# Designing a minibinder against an ABM domain-containing protein

Our target is an ABM domain-containing protein from Gammaproteobacteria.

Target sequence: MEQVIELVSYTLVEGATEQDIVTATEQSHRFIATLPGFLYRSLSHDSATNRWTDIVYWQTMDDAKNAGEQFMACPDCQPLMGLIEQPSLVMQHQLIKMSSCSTQ

Starting binder sequence: HEEEEGDYSEEERREIEEKARRMNEEFKRRYEEIVRRYPDPEELLREFEELFRRARERARRRGINDRTFRRITNVYYYAVLRLVSYAENQ

In silico complex, binder last:
Amino acid sequence: MEQVIELVSYTLVEGATEQDIVTATEQSHRFIATLPGFLYRSLSHDSATNRWTDIVYWQTMDDAKNAGEQFMACPDCQPLMGLIEQPSLVMQHQLIKMSSCSTQ
Amino acid sequence: HEEEEGDYSEEERREIEEKARRMNEEFKRRYEEIVRRYPDPEELLREFEELFRRARERARRRGINDRTFRRITNVYYYAVLRLVSYAENQ
């Protein structure tokens, strides 16, 4: 099975700051990092568009799907969700065809 | 400083939390029903957005502010987009 990225991009609700979204993402990470198949995560910001991009690497698509199911009941994930401007939200799942990172 | 200020805020907090819990339970049931009923991603998103709109109207009538409504419902909005993304087979 191929590894997958989960790409989530958004802008923030009015009044939310970089510190807010970084802190909220770190809080959600305490839960997400414990999930089966979690490999790597980064949060990045494009200052030209003011968009944030959260990319998670999963071992399989099934792992990403199972994680999504658990996301609904995750209290640590609520602060992150509250900062997202809903109409700006974009989500994709893509199969990794090449990666320079060693998998074990 | 005083516990009385905390108590007044605690009562309001409890009322908000109770309303949020009930809204979350209702939203989850409706979300699960819609996901089951509408396997086509475009229909799913459309039906969910209508549920979302009606729920916002109901929340306002119940005195739930928009920030609290967003906190409760954003995870479901995110979940629907995940399902749409999965159906696109990326």

Every structure and outcome here is a computational prediction; nothing has been measured.

## 1. F52D, R82A, S85D

We begin with F52D in binder helix 2 and R82A and S85D in helix 3, a combination the calculation disfavors. Originally, F52 touches target Q86, R82 forms a salt bridge with target E6, and S85 hydrogen-bonds to target H93. The variant cannot be placed reliably, but alanine cannot supply that salt bridge. We keep the starting design.

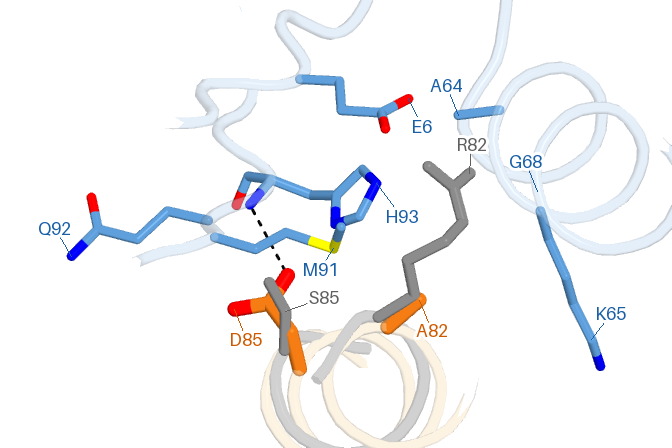
R82A and S85D near target E6, M91 and H93, with old side chains gray, new ones orange and target residues blue. The close-ups each come from a single predicted structure, whose polar contacts are dashed; the text goes by what most predictions agree on, which may be fewer bonds.

## 2. F52L, R82I, S85D

At the same positions, F52L, R82I and S85D underperform in silico. L52 still touches target Q86, and I82 still meets target G68 and M91, but the salt bridge disappears. D85 keeps a hydrogen bond to the side chain of target H93 while losing the one to its backbone. Those polar losses plausibly outweigh new hydrogen bonds to target Q86.

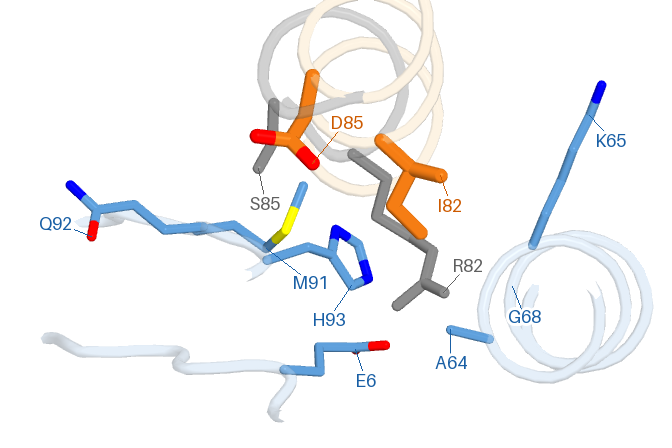
R82I and S85D beside target E6, G68, M91 and H93.

## 3. V75K, Y76M, Y78G

With V75K, Y76M and Y78G in helix 3, the modelled interaction gets much weaker. The original residues cover a hydrophobic patch: target V8, F71, M72, M81, L89 and M91. We have no trustworthy pose, but glycine probably leaves a hole, while lysine brings charge to an oily surface.

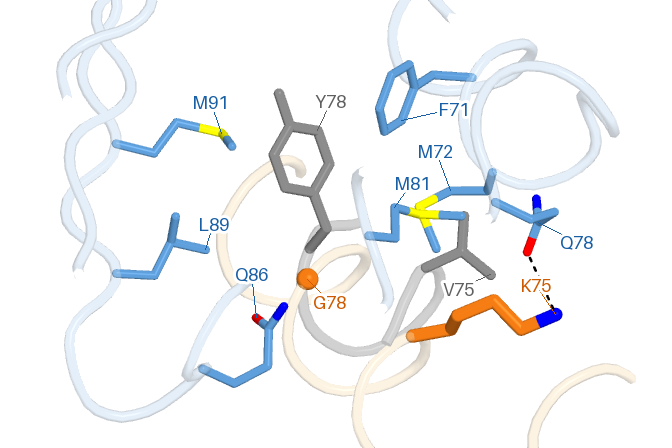
Y78G and V75K with target F71, M72, M81 and M91.

## 4. Y77R, S85A, Q90A

Next, Y77R, S85A and Q90A are predicted to be harmful. R77 stays against target Q86 and adds a hydrogen bond to its backbone, while the binder's terminal position 90 makes no lasting contact either way. A likelier cost is A85, which has no hydroxyl and loses serine's hydrogen bonds to target H93.

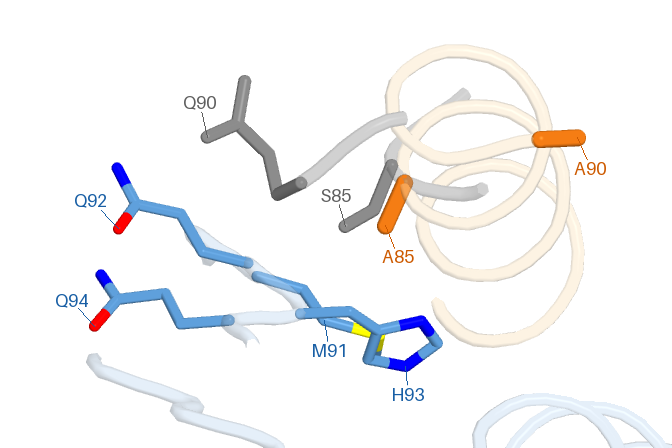
S85A and Q90A alongside target M91, Q92 and H93.

## 5. I72Y, V75Y, Y86L

Now take I72Y, V75Y and Y86L, which the calculation strongly favors. Y75 keeps valine's contacts with target F71 and M72, reaches target C77, Q78 and M81, and hydrogen-bonds to the target backbone at C74 and Q78. Y72 grazes target Q78, where isoleucine had no regular partner. L86 trades a backbone hydrogen bond with target A64 for contact with target M61. We cannot divide the credit, and all three mutations enter the best design so far.

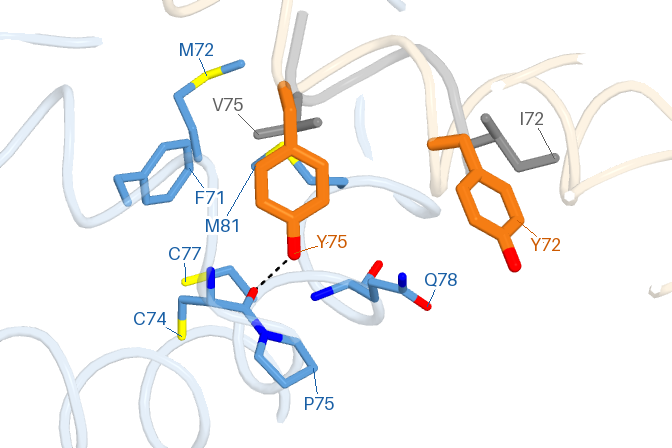
V75Y and I72Y facing target F71, M72, Q78 and M81.

## 6. R71K, Y72M, N74T

On that background, R71K, Y72M and N74T weaken the modelled interaction. K71 loses arginine's hydrogen bond to target Q78, and M72 loses tyrosine's light touch there. T74 bonds to target Q86 instead of the backbone of target M81 and I84, perhaps a poor exchange.

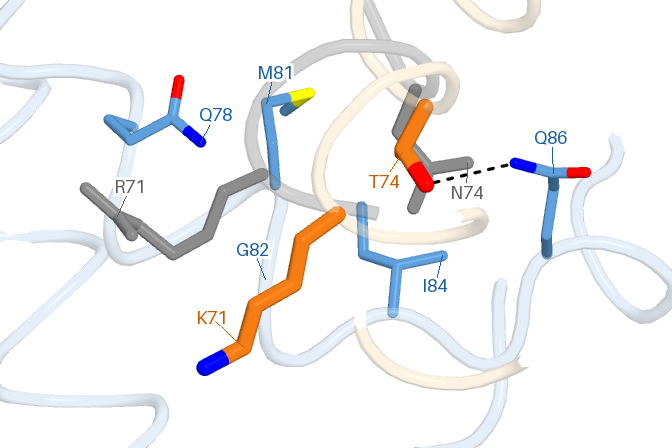
N74T and R71K near target Q78, M81, I84 and Q86.

## 7. F52H, Y76H, R82V

The variant carrying F52H, Y76H and R82V underperforms badly in silico. Both histidines keep their predecessors' partners, target Q86 and M72, with H52 now hydrogen-bonding. V82 touches target M91 but loses target G68 and the E6 salt bridge. Again, we suspect a short, neutral side chain cannot do arginine's job.

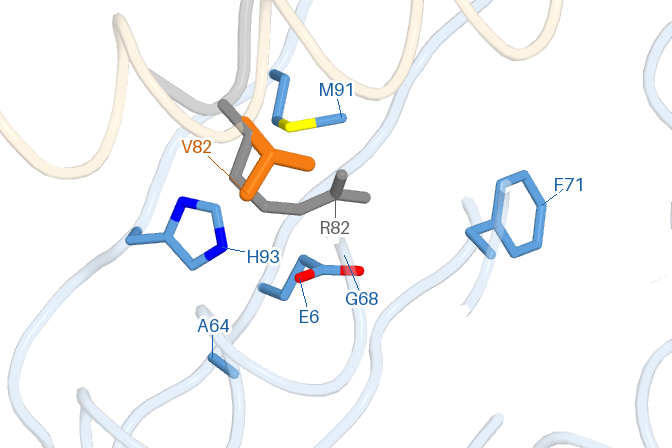
R82V with target E6, G68 and M91.

## 8. N74L, Y75V, L86Y

Together, N74L, Y75V and L86Y are predicted to be helpful. The last two restore starting residues: V75 covers less surface, while Y86 keeps leucine's partners. L74 gives up backbone hydrogen bonds and nestles among target M81, I84, Q86 and L89, a largely hydrophobic site that may suit leucine better. This becomes the best design so far, differing from the start only by I72Y and N74L.

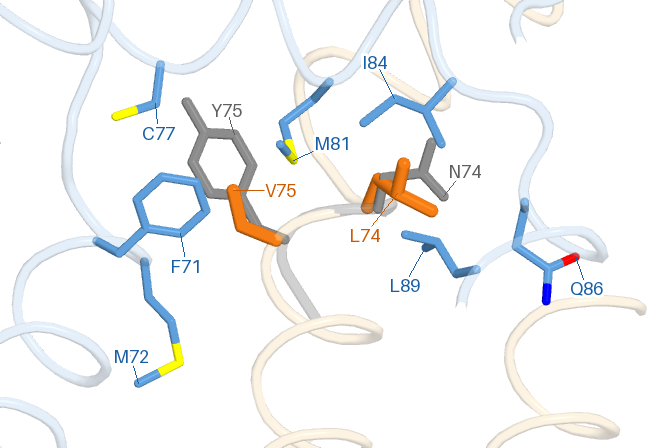
Y75V and N74L among target F71, M72, M81, I84 and L89.

## 9. R62L, L74N, Y78F

The calculation disfavors R62L, L74N and Y78F. Position 62, in binder helix 2, makes no consistent target contact. N74 recovers its backbone hydrogen bonds but sacrifices leucine's broader packing, and F78 loses target F71. That fits a preference for leucine at 74, without isolating it.

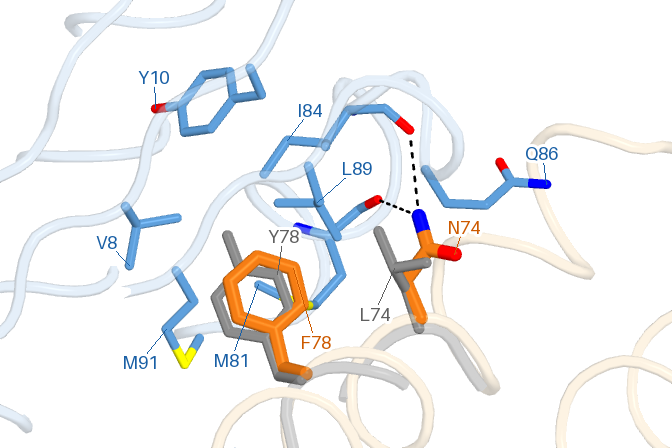
Y78F and L74N beside target V8, M81, I84 and L89.

## 10. R82P, S85K, Y86R

Introduce R82P, S85K and Y86R, and the modelled interaction weakens sharply. The outgoing residues provide the salt bridge to target E6, hydrogen bonds to target H93 and packing against target M61 and K65. No dependable pose emerges, though proline could also distort helix 3.

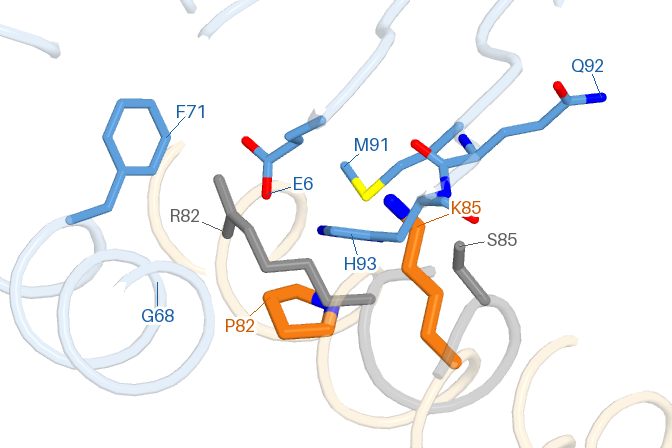
R82P and S85K laid onto the earlier design's pose, near target E6 and H93.

## 11. R71F, Y76S, R82Y

R71F, Y76S and R82Y are predicted to be very harmful. Beforehand, R71 rests on target Q78, Y76 covers target M72, and R82 pairs with target E6. The new arrangement is uncertain, so lost charge pairing and reduced hydrophobic cover are only plausible explanations.

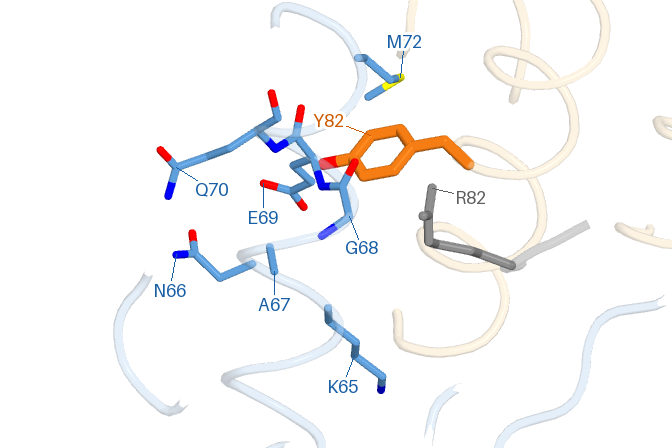
R82Y overlaid on the earlier design's pose, with target K65, G68 and M72.

## 12. R53E, N65P, Y78M

With R53E, N65P and Y78M, the variant outperforms the best design so far in silico and replaces it. Binder positions 53, in helix 2, and 65, in a loop, have no stable target contacts before or after. M78 retains only target V8, M81 and M91 from tyrosine's partners, while binder R71 gains a hydrogen bond to target Q78. Flexible methionine may fit more comfortably, or proline may stiffen the loop; the contacts don't settle it.

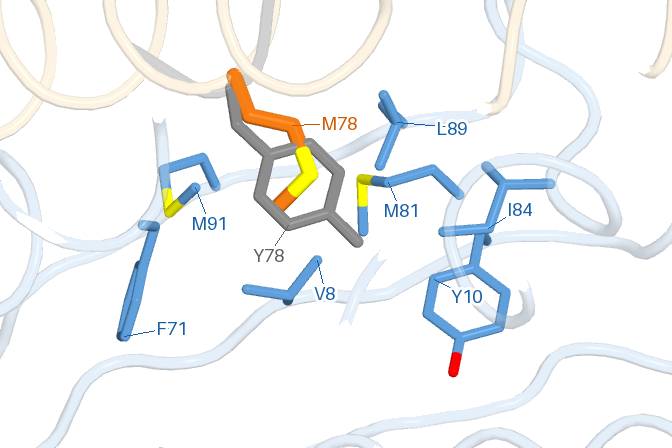
Y78M amid target V8, F71, M81 and M91.

## 13. Y72Q, R82Y, Y86L

From there, Y72Q, R82Y and Y86L are strongly disfavored by the calculation. Q72 lets go of target Q78, and L86 of target H93. Y82 hydrogen-bonds to the backbone of target A64 and K65 but loses the salt bridge. Since Y86L appears in a favored variant earlier, position 82 is a more natural suspect.

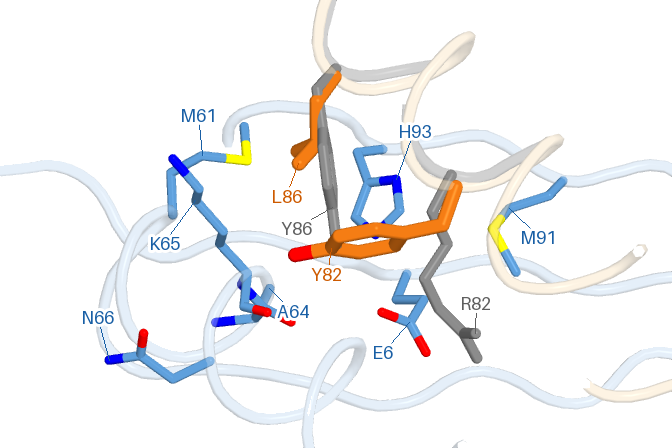
R82Y and Y86L near target E6, A64, K65 and H93.

## 14. E2I, L74Y, A79F

The modelled interaction gets weaker with E2I, L74Y and A79F. Near the binder's N terminus, I2 loses target V13. Y74 loses target L89, while F79 extends beyond target M72 to G68 and E69. The bulky rings may shift helix 3, since binder R71, Y77 and M78 each lose an interaction.

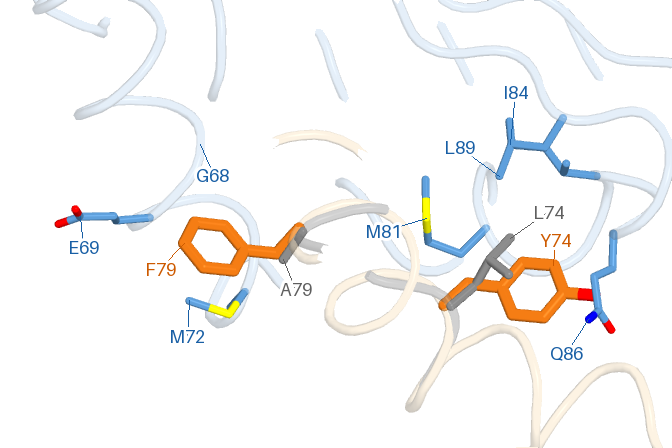
L74Y and A79F with target E69, M72, I84 and L89.

## 15. R71N, Y77H, S85I

Combining R71N, Y77H and S85I gives a variant that underperforms by a wide margin in silico. The original residues hydrogen-bond to target Q78, Q86 and H93, respectively. We lack a credible pose, but the shorter N71 and H77 may not reach, and isoleucine's side chain cannot hydrogen-bond.

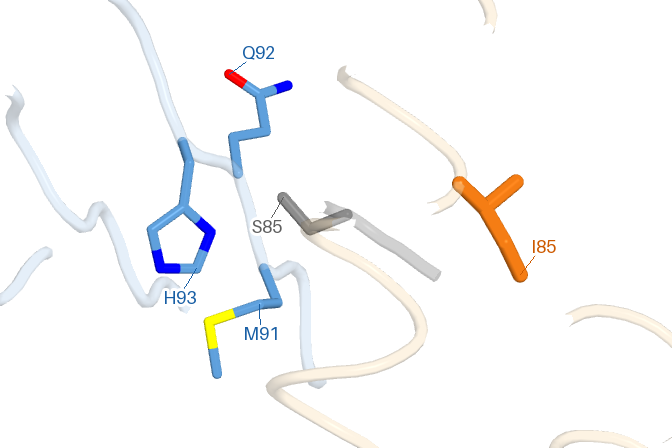
S85I superimposed on the earlier design's pose, beside target M91, Q92 and H93.

## 16. R67T, R70F, V75M

The mutations R67T, R70F and V75M are predicted to be harmful. T67 has only a faint remnant of arginine's contact with target G82, and F70 abandons the hydrogen bond to that glycine's backbone to lean on target Q86. M75 adds contact with target F71, apparently too little to compensate.

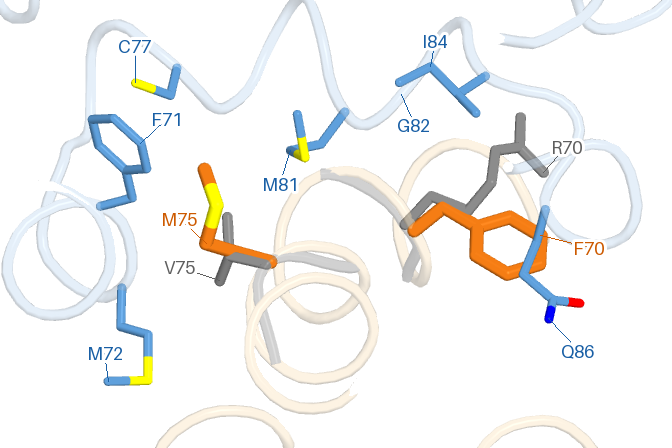
V75M and R70F near target F71, M72, G82 and Q86.

## What this target wants from a binder

The overall best is variant 12, strongly favored over the start by the calculation, with a confidently predicted interface. It carries R53E, N65P, I72Y, N74L and Y78M.

Final binder sequence: HEEEEGDYSEEERREIEEKARRMNEEFKRRYEEIVRRYPDPEELLREFEELFERARERARRRGIPDRTFRRYTLVYYMAVLRLVSYAENQ

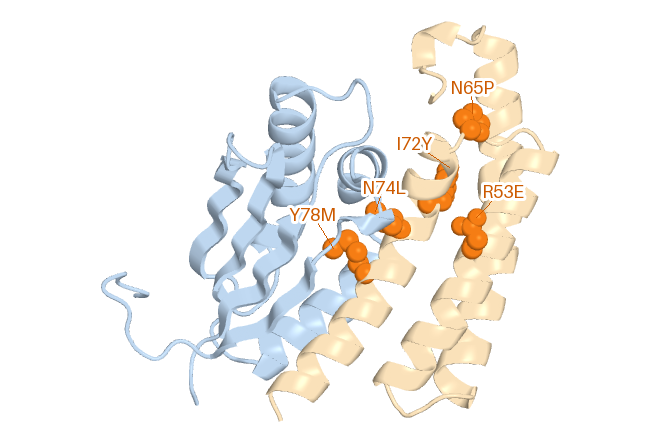
The final complex, with the target pale blue, the binder pale orange and side chains that differ from the start as orange spheres.

So what do we take home? The predictions favor a helix 3 with a hydrophobic middle: L74, V75, M78 and L81 covering target V8, M72, M81, I84, L89 and M91. Favored designs have valine or tyrosine at binder position 75, methionine or tyrosine at 78, and tyrosine or leucine at 86. They all carry Y72, beside target Q78.

Around that middle, they favor specific polar partners: arginine at 82 for target E6, serine at 85 for target H93, and R70, R71 and Y77 hydrogen-bonding to target G82, Q78 and Q86, respectively.

The calculations argue most consistently against replacing binder R82 or S85, since every variant that does so underperforms. They also disfavor combinations that put lysine and glycine in the hydrophobic middle, or large rings at 74 and 79. Because the mutations always come in groups, each of these preferences remains an inference.